# Shaping a nanobody against a cupin domain

The surface this nanobody covers combines exposed hydrophobic side chains, scattered acidic residues and a strand whose backbone is available for hydrogen bonding. It belongs to a cupin type-2 domain-containing protein from Actinomycetes.

Target sequence: MAGHDPLTLASTLAPFDFQTLAPFNDSAFCFFYGDKLPASDWELHPDTDELLLILRGKVTVEILTDTDSHRIPLTAGQFVIVPKGHWHRHLDVDHVVELFYTPGTTIESTAEDPRTA

Starting nanobody: QVQLVESGGGSVQAGGSLRLSCVASGDIDTLKSLGWFRQAPGKEREGVAALNIVIGKTYYADSVKGRFTVSLDNAKNTVYLQMNSLKPEDTALYYCAASTNPYWFPLRANDYNYWGQGTQVTVSA

Computed backbone of the complex, before any changes:
């Protein structure tokens, strides 16, 4: 058993290079470093909630409901739970180190509004 | 250099199944992601399914969710696309693709460096 130090490991990562940190149940905690990105594509996890925890830097997580958009700015030490079945994306990624836990499958959409595609 | 060779395409009735294979060879240790794309006549190439090799995460277009499954056999350097409950709208030329770049846009073709020749899938009503 050992402690994990994703911040030290992130100092060796290329931008947007995803890594597995540690196994957890039937999945794993993973992390990445992202230097600059105005917007990602949309993601949805039909069967599982997702943890997004910011270890360094900042990002805004946009989460859609049927009718609304919620933009949640996050900085180091903050996290959000993306409920299953909700489209979400990253906005304004700025030198972020993010730990994430996303068991199950992921649906991607390149549409501007994935609810109408 | 990486070479990708698809196989397994064919004709099937609606509701049927096909399994596509893509064998990767060459400098494959540098790959970060593998993906399946398709192009129907008169349409742009679109992402169908992808796999981040480093973390094992799989991604699917909404149009195929619950029907298609991407998987990788590391021992054979082969990525598979299992296609169930096929619809006429799935008719297309299917391409295997690979990228050495960090994986950020799994279903966008511009992020993929290497491409196979394509294998035709035809689904009749």

Numbering runs sequentially along each chain, without an antibody scheme. All structures and binding effects here are computed, not measured. Each round mutates the template, meaning the best design so far.

## 1. V54G/F105G

The binder's V54, in CDR2, rests on target Q19, while F105, in CDR3, lies against target L37, S40 and D41. Does V54G/F105G at least match the template? Yes, it is predicted to surpass it, and becomes the new template.

The glycines only graze target T20 and D41, but binder W104 gains a hydrogen bond to the target's P38 backbone. Removing bulk may let the loops settle differently.

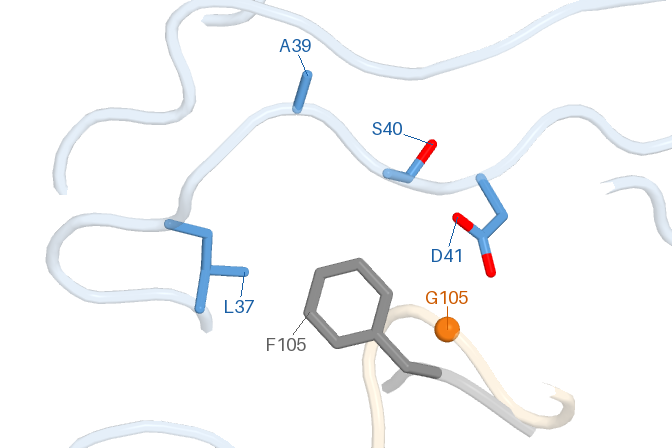
F105G beside target L37, S40 and D41, with the old side chain gray, the new one orange and target residues blue. In every panel, a dashed line is a polar contact in that particular model; the text goes by what most predictions agree on, which may be fewer bonds.

## 2. K32R/I55N

In CDR1, K32 forms a salt bridge with target D17; in CDR2, I55 nestles against target F18, Q19, C30 and F100. What is K32R/I55N likely to do to binding? Diminish it greatly, the prediction says.

No reliable pose emerges. Arginine keeps the charge, so polar asparagine on a largely hydrophobic patch is the likelier culprit.

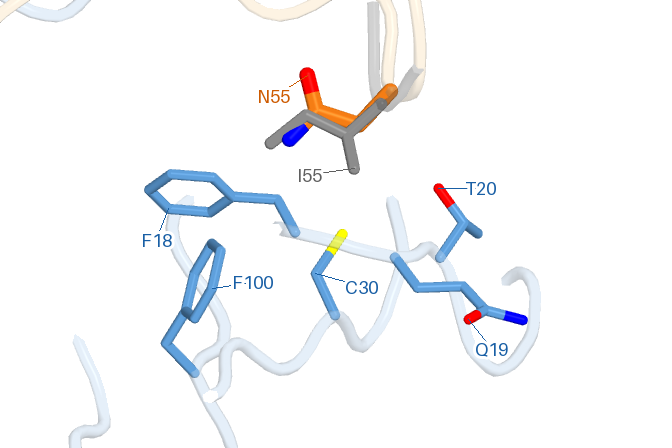
I55N overlaid on the template's pose, near target F18, Q19, C30 and F100.

## 3. Y59G/L107G

CDR2's Y59 lies on target T106 and E108, and CDR3's L107 also touches that E108. Is predicted binding worse or better with Y59G/L107G? Much worse.

The variant cannot be placed with confidence. Two glycines probably strip away the cover over this target strand and loosen the binder's loops.

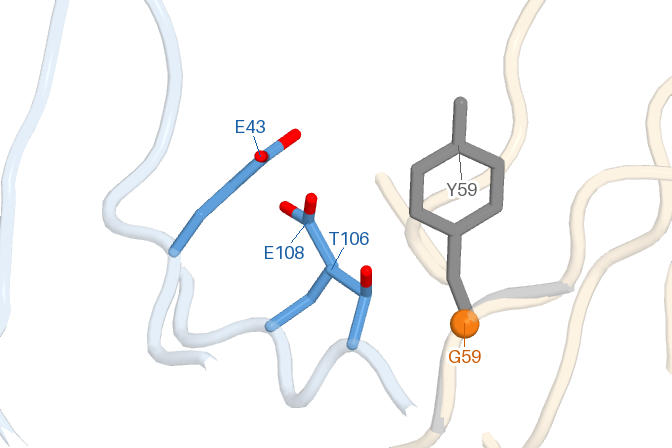
Y59G overlaid on the template's pose, near target E43, T106 and E108.

## 4. K32Y/Y59E

Binder K32 pairs with target D17, and Y59 covers target T106 and E108. Would K32Y/Y59E bind less well than the template? Yes, far less well, by prediction.

Its pose is uncertain. Tyrosine cannot form the salt bridge, and glutamate brings negative charge near target E108; either could be costly.

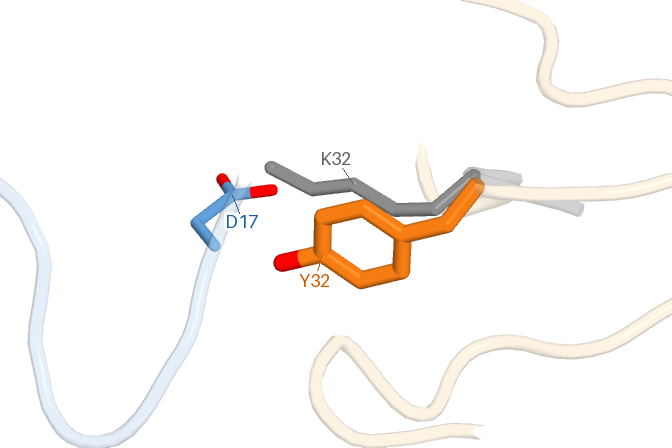
K32Y overlaid on the template's pose, near target D17.

## 5. T30S/W104Y

CDR1's T30 has no steady target contact. CDR3's W104 fills a pocket that includes target F18, F32, L37, P38 and H90. Is T30S/W104Y neutral for binding? No, it is predicted to be beneficial, and both mutations carry forward.

S30 stays clear of the target. Y104 keeps target L37 and makes a backbone-to-backbone hydrogen bond with target D41, while binder K57 gains bonds to the target backbone at T102 and G104. Better backbone pairing may outweigh the lost packing.

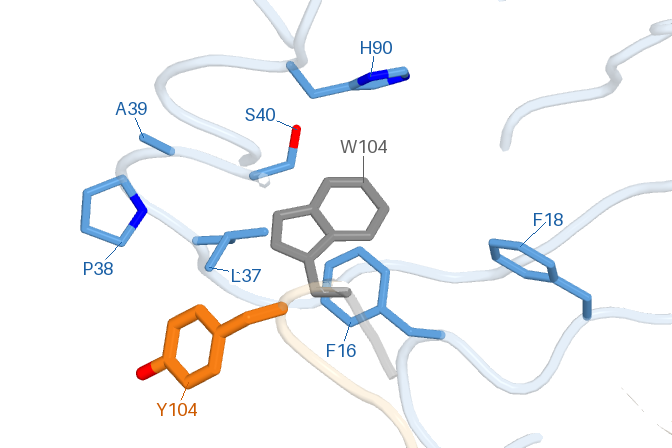
W104Y among target F16, F18, L37, P38 and H90.

## 6. K57S/T58W

In CDR2, K57 hydrogen-bonds to target T102, G104 and T106, while T58 only brushes that T106. Would K57S/T58W hold the target more firmly? No, a far weaker grip is predicted.

No dependable pose results. Serine is probably too short to span lysine's partners, and tryptophan may crowd the strand.

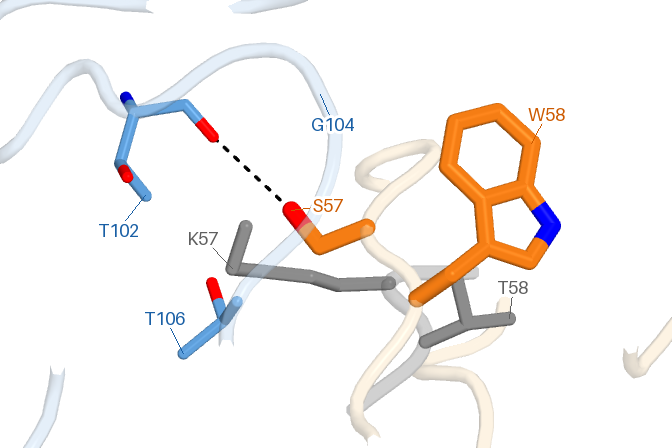
K57S/T58W near target T102, G104 and T106.

## 7. L107I/R108W

CDR3's L107 touches target E108, and its neighbour R108 contacts target T110 and forms a salt bridge with target D41. Can L107I/R108W equal the template? No, its predicted binding falls far short.

The complex is too uncertain to read. Losing the charge pair seems the larger insult, although isoleucine's branching could also strain the loop.

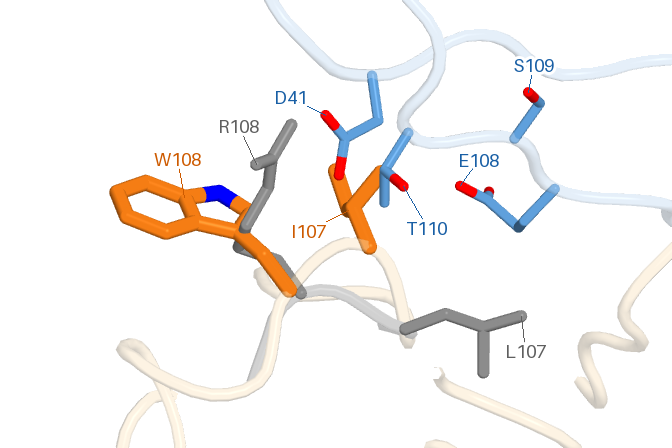
L107I/R108W overlaid on the template's pose, near target D41, E108 and T110.

## 8. G54L/Y104F

Binder G54 skims target F18 and T20; Y104 rests on target L37 and pairs with the target's D41 backbone. What should G54L/Y104F do to binding? It is predicted to weaken it sharply.

No trustworthy pose appears. Leucine may be too bulky for the CDR2 turn. Phenylalanine removes only a hydroxyl, which the backbone bond does not directly need.

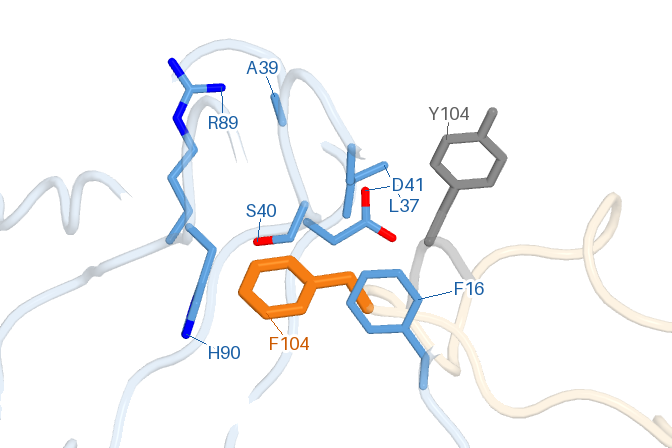
Y104F overlaid on the template's pose, near target L37, S40 and D41.

## 9. G54V/D111G

Binder G54 lightly touches target F18 and T20, and CDR3's D111 has no steady target partner. Is modelled binding worse or better with G54V/D111G? Worse.

The restored valine makes a backbone hydrogen bond with target T20, but binder K57 loses its bonds to the target's T102 and G104 backbone. This fits a preference for glycine at 54, though G111, still out of contact, could unsettle CDR3.

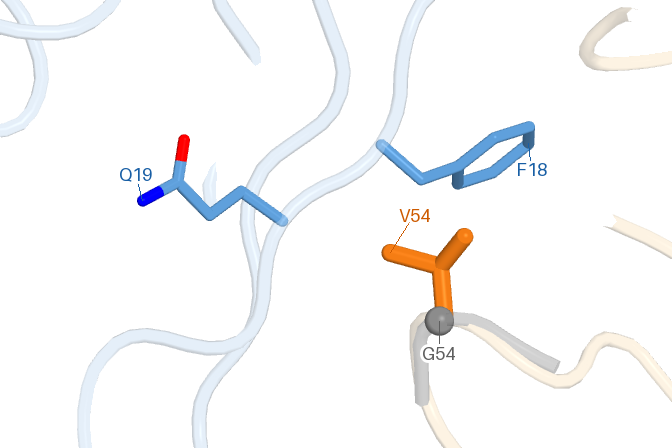
G54V beside target F18 and Q19.

## 10. K57D/Y103H

Binder K57 bonds to target T102, G104 and T106. CDR3's Y103 touches target F16 and hydrogen-bonds to target D35 and the K36 backbone. Would K57D/Y103H bind less well than the template? Yes, much less well in the model.

The pose shifts: D57 bonds to target S27 and G104, H103 turns to target D17, and binder K32 loses its salt bridge. The new bonds apparently cannot replace the old anchors.

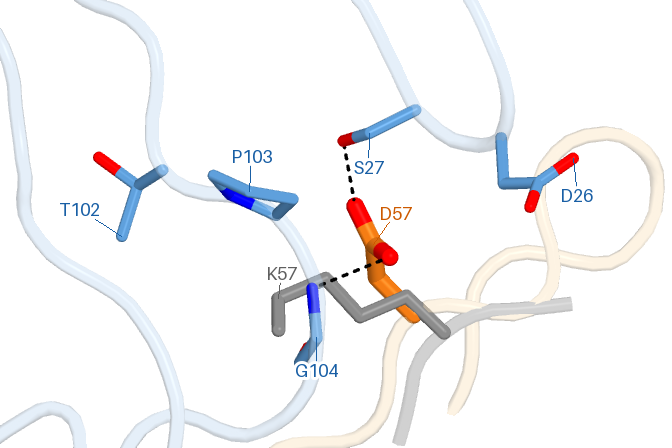
K57D near target S27, T102 and G104, with the template overlaid on the variant's pose.

## 11. S33V/P106T

CDR1's S33 makes no lasting target contact, and CDR3's P106 leans on target E108. Does S33V/P106T leave binding unchanged? No, it is predicted to improve it, and the variant becomes the template.

V33 remains out of contact. T106 hydrogen-bonds to target E108 through both backbone and side chain, and binder L107 adds a backbone bond. Threonine supplies a hydroxyl and an amide hydrogen that proline lacks, a plausible source of the gain.

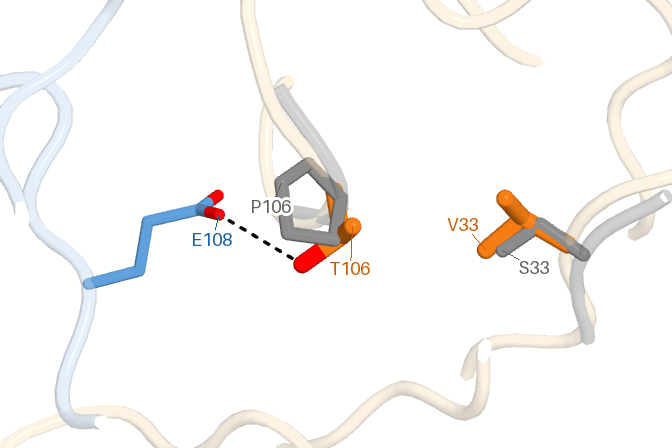
S33V/P106T, with target E108.

## 12. N52K/Y104H

CDR2's N52 sits against target F18, while Y104 meets target L37 and D41. Would N52K/Y104H grip more firmly? No, about as firmly by prediction, so the template stays.

K52 still touches target F18, and H104 preserves both of tyrosine's interactions, suggesting that another polar ring can serve. Elsewhere, added packing on target F18 may offset lost hydrogen bonds.

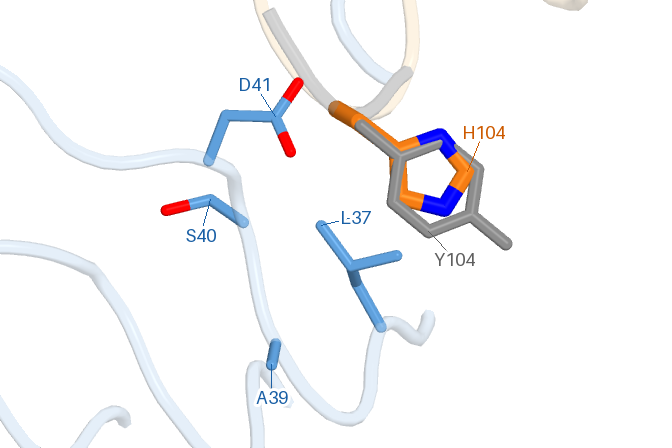
Y104H beside target L37, S40 and D41.

## 13. Y104F/R108Y

Binder Y104 contacts target L37 and D41, and R108 pairs with the same aspartate's charge. Is Y104F/R108Y at least as good as the template? No, it is predicted to be far poorer.

There is no convincing pose. As in round 7, an aromatic replaces the salt-bridging arginine, but F104 also appeared in round 8, so either mutation may be responsible.

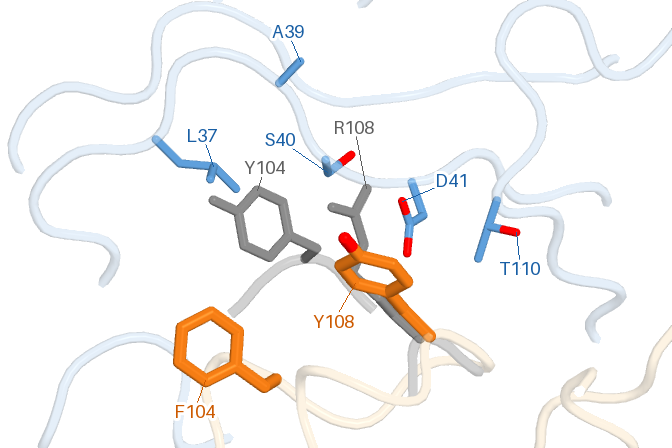
Y104F/R108Y overlaid on the template's pose, near target L37, D41 and T110.

## 14. I55V/Y103W

Binder I55 touches target F18, Q19, C30 and F100. Y103 lies against target P15 and F16 and hydrogen-bonds to target D35. How is I55V/Y103W likely to affect binding? The model has it dropping steeply.

The shorter V55 no longer reaches target F100. W103 abandons its predecessor's partners for the pocket that binder W104 once filled. Its many contacts apparently do not repay the rearrangement and the lost packing at 55.

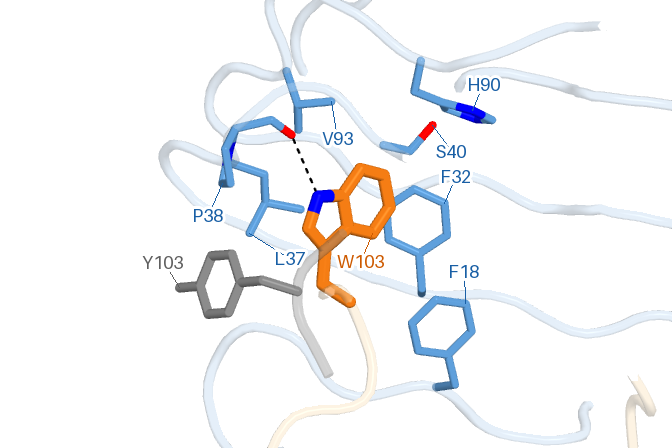
Y103W among target F18, F32, L37, P38 and H90.

## 15. K32R/N52P

Binder K32 pairs with target D17, and N52 touches target F18. Does predicted binding get worse or better with K32R/N52P? Far worse.

The pose is unresolved. Proline may distort CDR2, but round 2 also included K32R, so arginine cannot be assumed harmless.

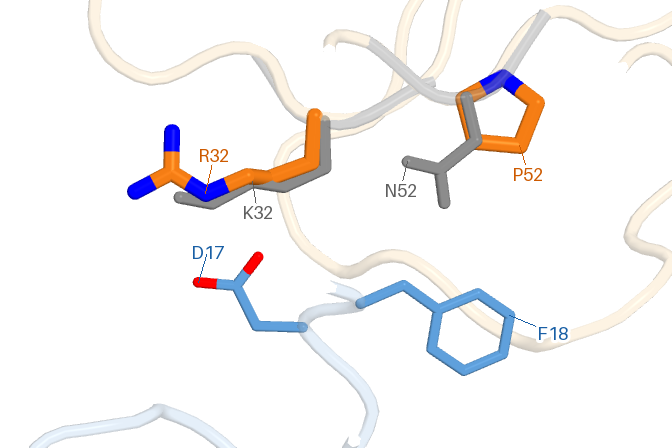
K32R/N52P overlaid on the template's pose, near target D17 and F18.

## 16. N52W/Y104R

Binder N52 rests on target F18, and Y104 engages target L37 and D41. Would N52W/Y104R bind less well than the template? Yes, a large loss is predicted.

W52 keeps target F18, but R104 finds no steady partner, and binder Y103 loses its bond to target D35. A flexible, charged chain probably seats CDR3 less well than a ring does.

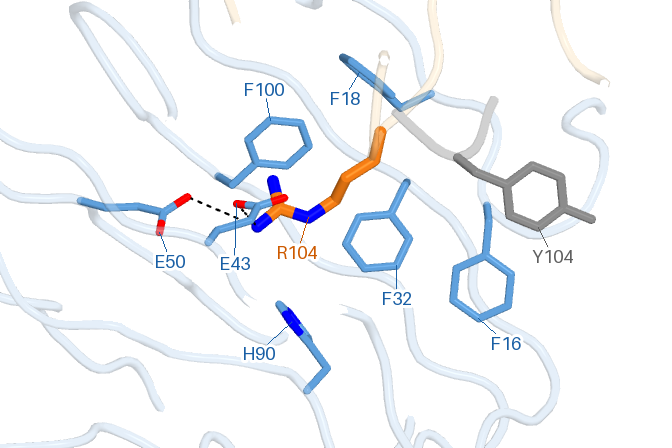
Y104R near target F16, F18, E43 and H90, with the template overlaid on the variant's pose.

## What this target wants

The best design comes from round 11 and carries T30S, S33V, V54G, W104Y, F105G and P106T. It is predicted to bind far better than the start, with a confidently modelled interface.

Final nanobody: QVQLVESGGGSVQAGGSLRLSCVASGDIDSLKVLGWFRQAPGKEREGVAALNIGIGKTYYADSVKGRFTVSLDNAKNTVYLQMNSLKPEDTALYYCAASTNPYYGTLRANDYNYWGQGTQVTVSA

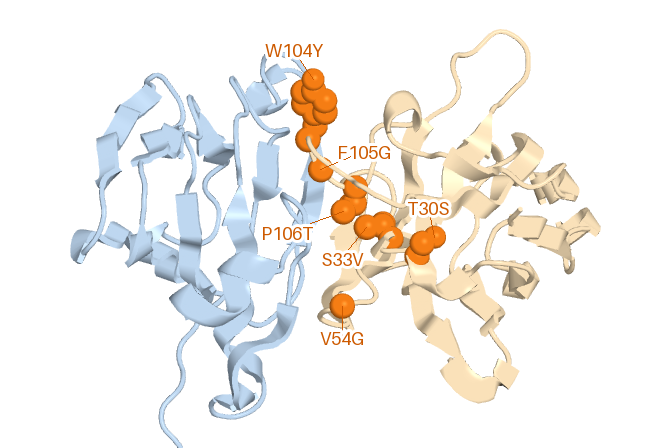
The final complex, target pale blue and binder pale orange, with side chains that differ from the start as orange spheres.

Because mutations came in pairs, preferences at single positions are inferences. The predictions favor positive charges facing the target's aspartates: binder K32 at D17 and R108 at D41. They favor isoleucine at binder 55 against target F18, C30 and F100, and lysine at binder 57 reaching target T102, G104 and T106.

Along the target's T106–E108 strand, they favor packing by binder Y59 and L107, backbone pairing by framework Y60, and a hydrogen-bond donor such as threonine at binder 106. Tyrosine suits binder 103 beside target F16 and D35, tyrosine or histidine suits binder 104 beside target L37, and glycine appears to suit binder 54 and 105.

The predictions argue against removing those positive charges, shortening binder 55 or making it polar, stripping the side chains that cover the strand, and adding bulk merely to collect contacts.